Designing a nanobody against a bacterial DUF1801 protein

A loop tyrosine, flanked in sequence by a lysine and an asparagine, marks this site on the target, a bacterial DUF1801 domain-containing protein. All structures here, and all verdicts on whether a substitution helps, harms or preserves binding, are computed rather than measured.

Target sequence: MQEFKADNIDQYIALFSPEVQKRLSEIREMVHEQVPGVEETIKYNMPTFFLQGNLLHFAAYKNHIAMYPAPGGDSALAKEIEPYIKGKSTLQFPLKNDLPYDLIRKIIIALVRDHKSRHQIKNQVS

Starting nanobody: QVQLVESGGGLVQAGGSLRLSCAASGSTEDIFGFGWYRQAPGKQRELVAAIIGDEDTYYADSVKGRFTLSRDNAKNTVYLQMNSLKPEDTAVYYCNVMTSNGYWGQGTQVTVSS

A model of the two together, with the target as the first chain:
Amino acid sequence: MQEFKADNIDQYIALFSPEVQKRLSEIREMVHEQVPGVEETIKYNMPTFFLQGNLLHFAAYKNHIAMYPAPGGDSALAKEIEPYIKGKSTLQFPLKNDLPYDLIRKIIIALVRDHKSRHQIKNQVS
Amino acid sequence: QVQLVESGGGLVQAGGSLRLSCAASGSTEDIFGFGWYRQAPGKQRELVAAIIGDEDTYYADSVKGRFTLSRDNAKNTVYLQMNSLKPEDTAVYYCNVMTSNGYWGQGTQVTVSS
């Protein structure tokens, strides 16, 4: 766990090497692509996406990037994420490998679905 | 959906020890971490110690070596062992259970007298 407190995602990303910055920025971009109107914040000293509540969190560690929570309720996706599940409700992506972008995109979509169901976010008036 | 019971606070002299506990019940399967925060009068709430995922335990610099965070998975309980207490440790301590919603305890007062 890093000791420096970042006030926003830009400051957080700047704490790391260029290689890690690239991966963190790619995750950040994917969330914005999938979740129009999502807000950025810092919770638990880590990057957090907020949409009427905490949507997801992510952080960089020595040898991996973690995402929280793990998506639930989708048996097909569960098989795909199994190699990345670590302990309780945690996904880890080793830095020695490229990020599995297509899978992470599926994870973000599933997290949005879980989030809307939990917070009963209603359709906007068209 | 997650309910928290905090205990273990109180008044103690400098150099003493206290053990805080936080028991979680309800829908605990989505918990990915636990934290202890504290807030002294006139100050912002600060993170004291946290276990997130399976990462090493985080400790604030002001408490390293004196405080130990541990968990009892069978009881869904986390503990903060506070040793060598100093007057500047005086604060309300809050348990935080990390899920998509996030849950906070009501807080427990710790007062360290000189």

Numbering is sequential along each chain and follows no antibody scheme. Each design makes substitutions in the binder that is the running best, and they carry forward only if it ranks better.

1. D30P replaces a CDR1 aspartate that grazes target Ser89. The design ranks worse. Pro30 brushes target Arg118, the pose shifts, and binder Thr28 loses its backbone hydrogen bond to target Lys88. Proline may constrain the loop unfavorably.

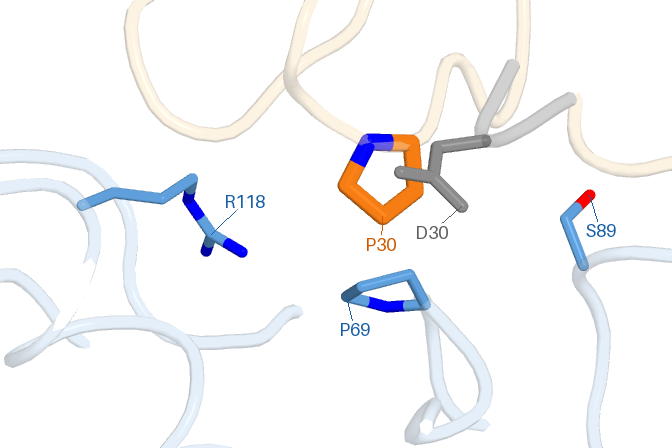
D30P, with the old side chain gray, the new one orange, and target Pro69, Ser89 and Arg118 blue. Only one of the repeated predictions is pictured each time, with dashes for its possible hydrogen bonds; the text goes by what most predictions agree on, which may be fewer bonds.

2. D30L and F32K in CDR1 accompany G102L in CDR3. Binder Phe32 lies against target His57, Tyr68, Pro69 and Ser89, while the other two positions make only glancing contact. The modelled interaction gets much weaker, and no reliable pose emerges. Lost aromatic packing could contribute, but the effects are entangled.

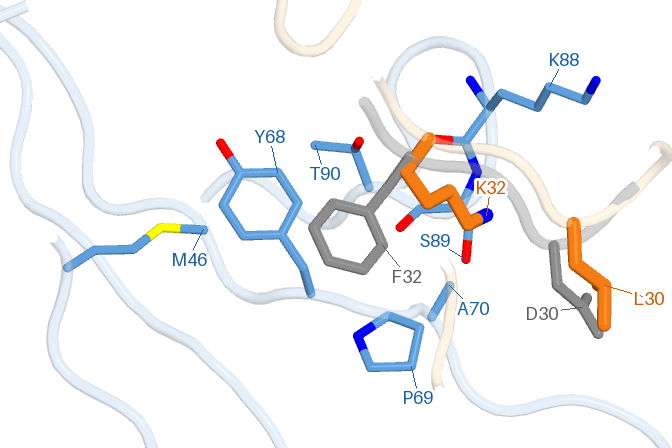
F32K and D30L, laid onto the earlier pose, near target Tyr68, Pro69 and Ser89.

3. N96D adds a charge at the base of CDR3, where asparagine skims target Tyr44. This ranks worse. Asp96 hydrogen-bonds to that tyrosine, but the binder moves and its Asp54 loses a hydrogen bond to target Gln92. The rearrangement may cost more than it gains.

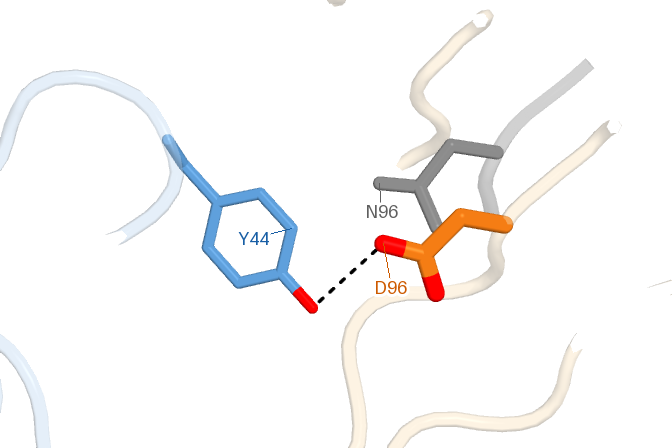
N96D beside target Tyr44.

4. I31G in CDR1 joins N96Q and S100R in CDR3. The first two positions scarcely engage the target, while binder Ser100 hydrogen-bonds to target Arg118. The result is a weaker modelled interaction. Gln96 rests on target Tyr44 and Arg100 on target Pro69, but the new arginine also approaches target Arg118. Repulsion is one possible cause.

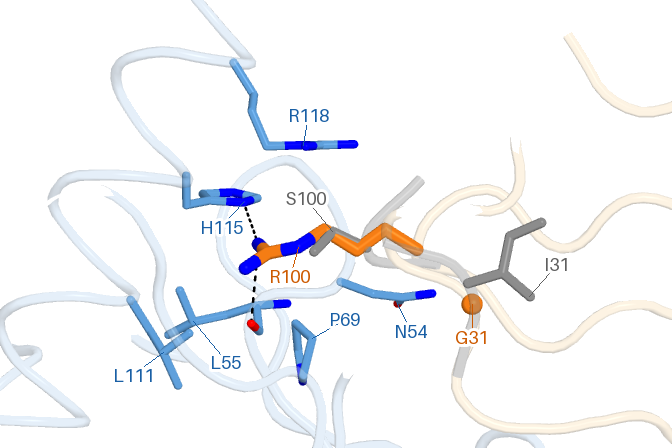
S100R and I31G, with target Asn54, Pro69 and Arg118.

5. E55D shortens a CDR2 glutamate that rests on target Tyr61 and hydrogen-bonds to target His64 and Gln92. The modelled interaction weakens. Asp55 holds no lasting contact, probably because it cannot reach those partners.

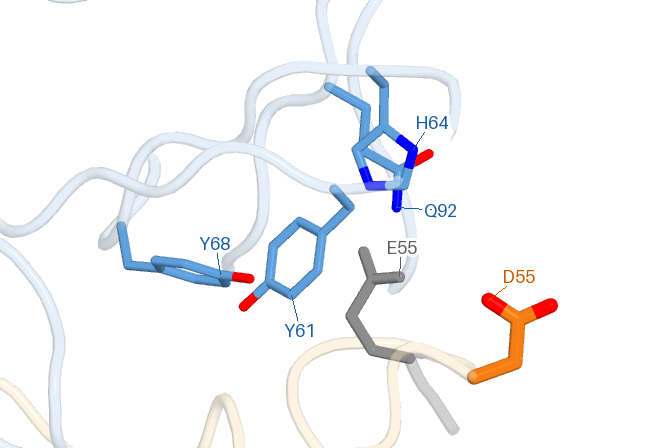
E55D near target Tyr61, His64 and Gln92.

6. I52V trims a CDR2 side chain nestled against target Met46 and Tyr68. The ranking is essentially unchanged, and isoleucine stays. Valine keeps both contacts, suggesting that a slightly smaller hydrophobic residue suffices.

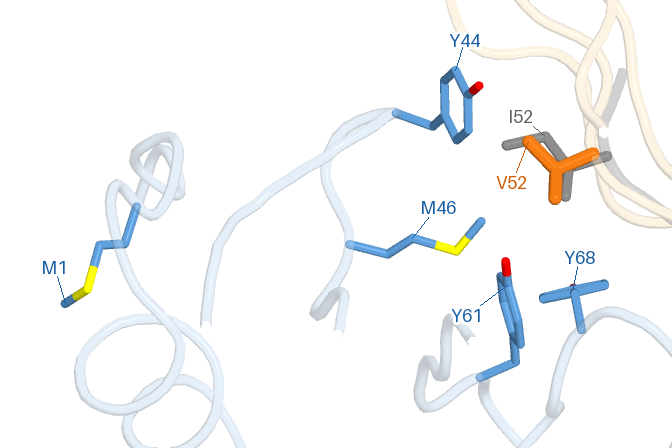
I52V with target Met46 and Tyr68.

7. G102I replaces the CDR3 glycine that lightly brushes target Tyr44. The design ranks far worse and cannot be placed reliably, leaving no contacts to explain why. A bulky hydrophobic side chain may be unsuitable here, which would also fit design 2.

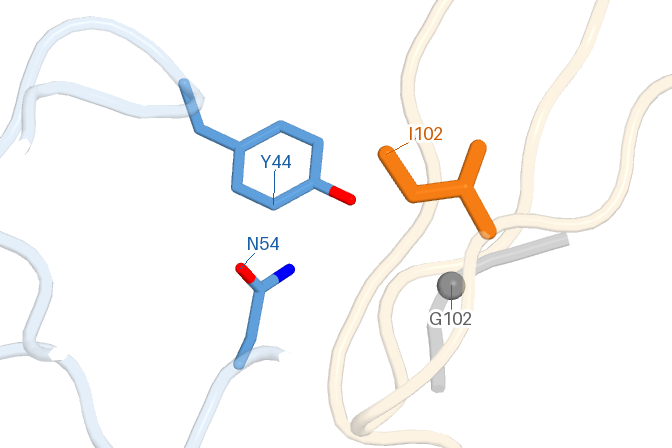
G102I with target Tyr44 and Asn54.

8. M98E exchanges a CDR3 methionine lying against target Tyr44 for glutamate. The modelled interaction gets stronger, and this becomes the running best. Glu98 keeps that packing while adding a salt bridge to target Lys43 and a hydrogen bond to target Asn54. The pose shifts, letting the backbone of binder Gly33 and Gly35 hydrogen-bond to the tyrosine. The carboxylate probably satisfies polar partners that methionine cannot.

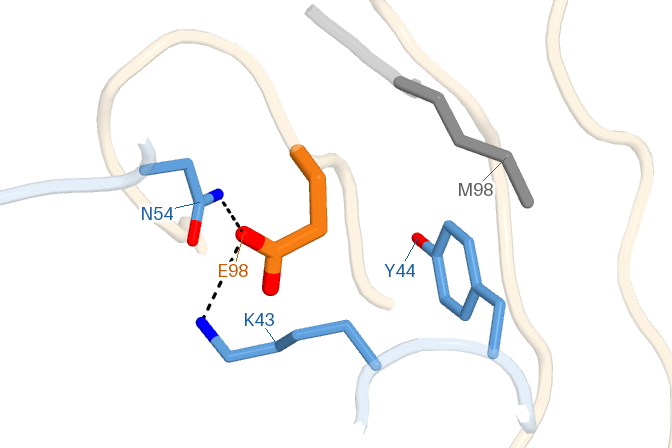
M98E among target Lys43, Tyr44 and Asn54.

9. S100Y enlarges a CDR3 serine whose backbone now pairs with that of target Asn54. It ranks worse. Tyr100 preserves the pairing and leans on target Pro69 and Arg118, but binder Phe32 leaves target Tyr44 and Met46. Accommodating the ring may displace CDR1.

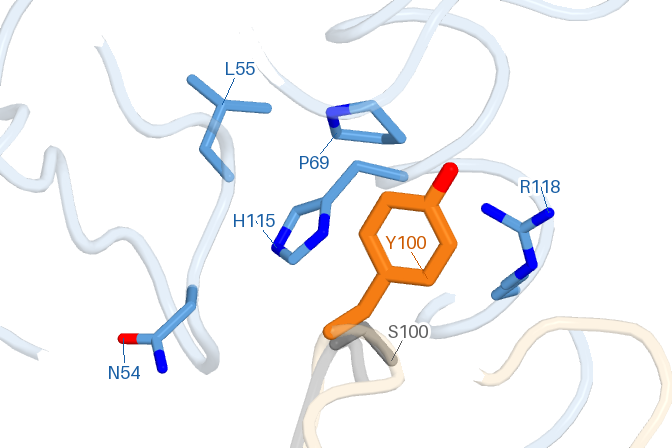
S100Y near target Asn54, Pro69 and Arg118.

10. E98N puts a shorter, neutral residue in place of the glutamate contacting target Lys43, Tyr44 and Asn54. The modelled interaction weakens sharply. Asn98 retains only the tyrosine packing, suggesting that the salt bridge and hydrogen bond account for glutamate's advantage.

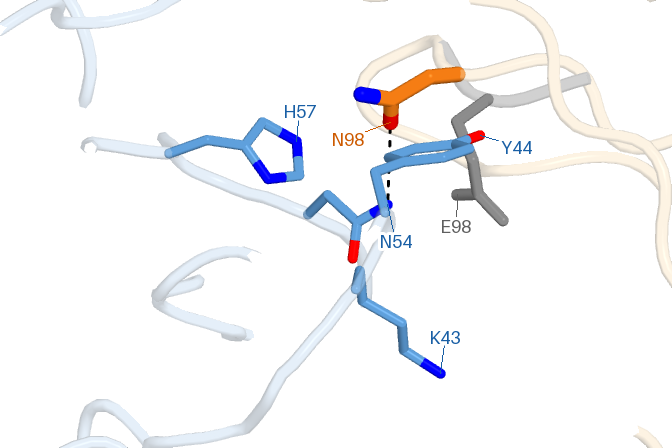
E98N with target Lys43, Tyr44, Asn54 and His57.

11. D54E lengthens a CDR2 aspartate that hydrogen-bonds to the backbone of target Lys88, Ser89 and Thr90, and to the Thr90 side chain. This design ranks worse. Glu54 still engages the loop but loses the threonine, so aspartate's shorter reach seems a better match.

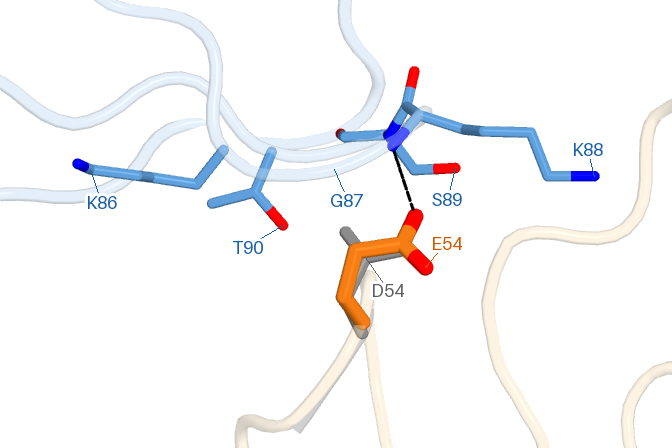
D54E beside the target stretch from Lys86 to Thr90.

12. E98R reverses the charge of the CDR3 residue bridging to target Lys43 and hydrogen-bonding to target Asn54. A far weaker modelled interaction follows. The pose shifts, and Arg98 keeps only its packing against target Tyr44. Arginine cannot pair with the lysine and may repel it.

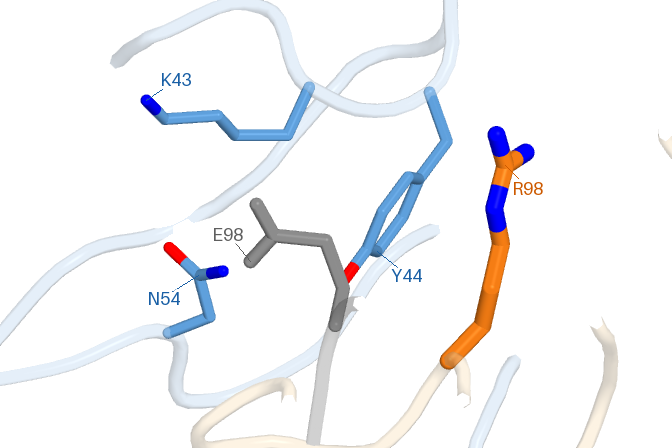
E98R near target Lys43, Tyr44 and Asn54.

13. F34A and G35S in CDR1 come with N96P in CDR3. All adjoin target Tyr44: binder Phe34 grazes it, while Gly35 and Asn96 hydrogen-bond to it. The combination ranks far worse. Ala34 and Ser35 merely skim the tyrosine, and Pro96 has no stable contact. Disrupted hydrogen bonding is a plausible cause, though no single substitution can be blamed.

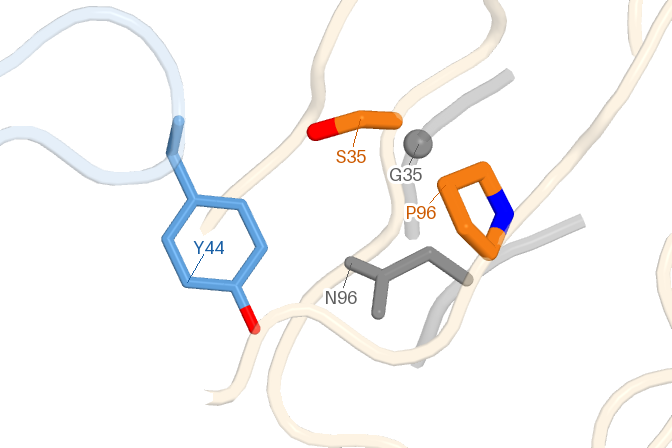
N96P and G35S around target Tyr44.

14. F32L, E55D and G102D alter all three CDRs. Binder Phe32 contacts target Tyr44, Met46, His57 and Tyr68, binder Glu55 bridges to target Lys86, and binder Gly102 has no regular partner. The modelled interaction strengthens, so all three enter the running best. Leu32 sits against target Tyr68 and Pro69, while Asp55 lacks a steady contact. Asp102 forms a salt bridge with target Lys43 and a hydrogen bond with target Asn54. That pairing may drive the gain, but this design does not isolate it.

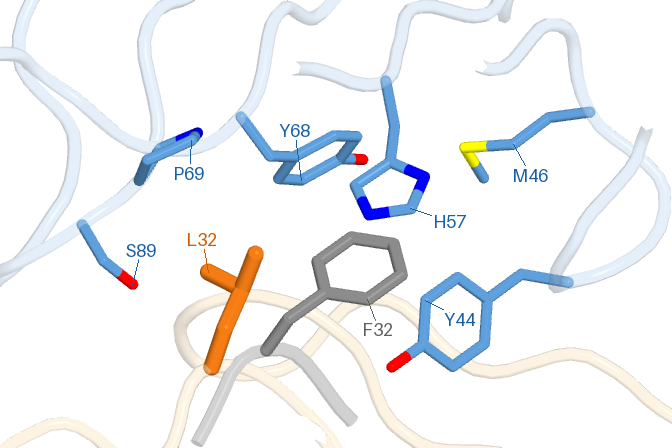
F32L with target Tyr44, Met46, His57, Tyr68 and Pro69.

15. Y58R replaces a CDR2 tyrosine resting on target Asn45. The design ranks better and becomes the running best. Arg58 hydrogen-bonds to the backbone of target Tyr44 and Asn45 and to target Tyr61, and lies along target Met46. Arginine likely suits the spot because its long stem can pack while its tip donates hydrogen bonds.

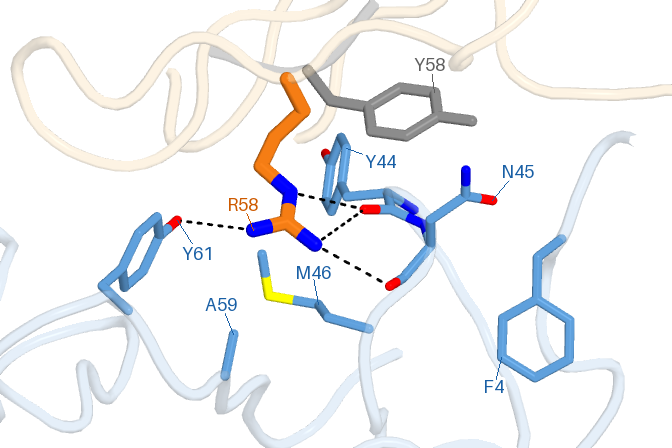
Y58R among target Tyr44, Asn45, Met46 and Tyr61.

16. D30Y, D54W and E98D change an acid in each CDR. In the binder, Asp30 has no settled contact, Asp54 grips the target's Gly87 to Thr90 stretch, and Glu98 engages target Lys43, Tyr44, Asn54 and His57. The modelled interaction gets much weaker. Tyr30 meets target Arg118, but Trp54 only leans on target Lys88, and Asp98 loses the lysine and histidine. Losses at either 54 or 98 could explain the drop.

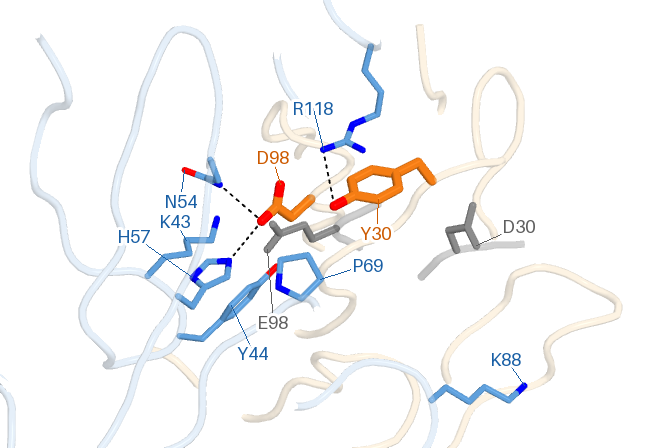
E98D and D30Y, with target Lys43, Asn54, His57 and Arg118.

17. G53R adds a long side chain where a CDR2 glycine just brushes target Tyr68, Ser89 and Thr90. It ranks far worse. Arg53 packs against the serine, but binder Ile52 loses target His57 and binder Glu98 loses its salt bridge. The bulk may disturb how the whole binder sits.

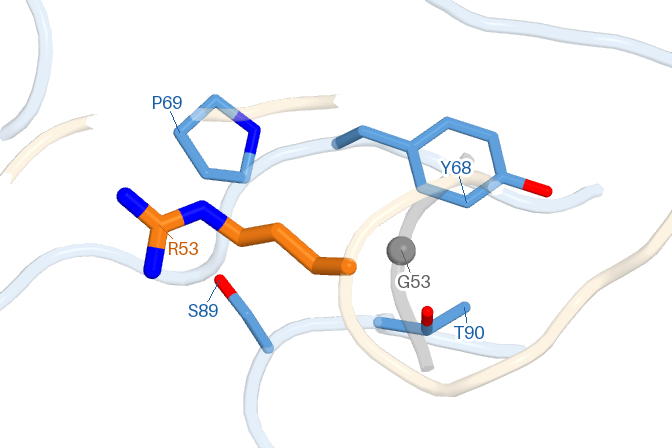
G53R near target Tyr68, Ser89 and Thr90.

18. D102K flips the charge of the CDR3 aspartate paired with target Lys43 and Asn54. The modelled interaction is greatly weakened. Lys102 hardly contacts the target lysine, and both the salt bridge and the hydrogen bond disappear. This supports a preference for negative charge here.

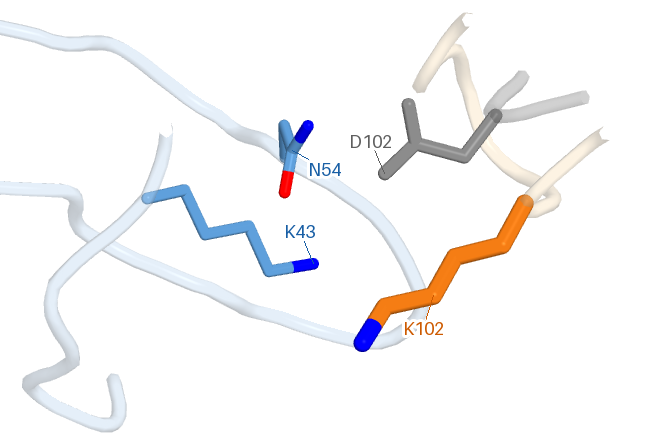
D102K beside target Lys43 and Asn54.

The overall best is design 15, which carries F32L, E55D, Y58R, M98E and G102D. It ranks far better than the start, and its interface is predicted with confidence.

Final nanobody: QVQLVESGGGLVQAGGSLRLSCAASGSTEDILGFGWYRQAPGKQRELVAAIIGDDDTRYADSVKGRFTLSRDNAKNTVYLQMNSLKPEDTAVYYCNVETSNDYWGQGTQVTVSS

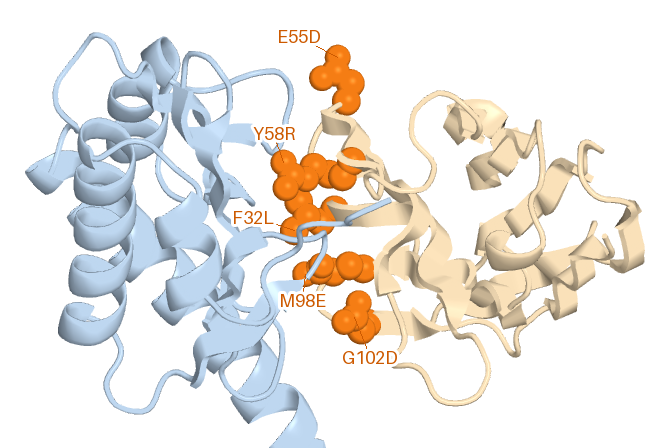
The final complex, with the target pale blue, the binder pale orange and the side chains changed from the start as orange spheres.

The predictions favor acidic CDR3 side chains facing target Lys43 and Asn54: glutamate at binder position 98 and aspartate at 102, with binder Asn96 also hydrogen-bonding to the lysine. In CDR2 they favor isoleucine or valine at 52 against target Met46 and Tyr68, glycine at 53, a short aspartate at 54 for target Lys88 to Thr90, and arginine at 58 for the backbone around target Tyr44. Binder Leu32 supplies packing and binder Asp55 bridges to target Lys86 in the final model, though neither is shown to help alone.

The predictions disfavor positive charge at binder positions 98 and 102, hydrophobic bulk at 102, proline at 30, and larger side chains at 53, 54 and 100. In these models, a new contact is no guarantee of progress when making it unsettles the rest of the interface.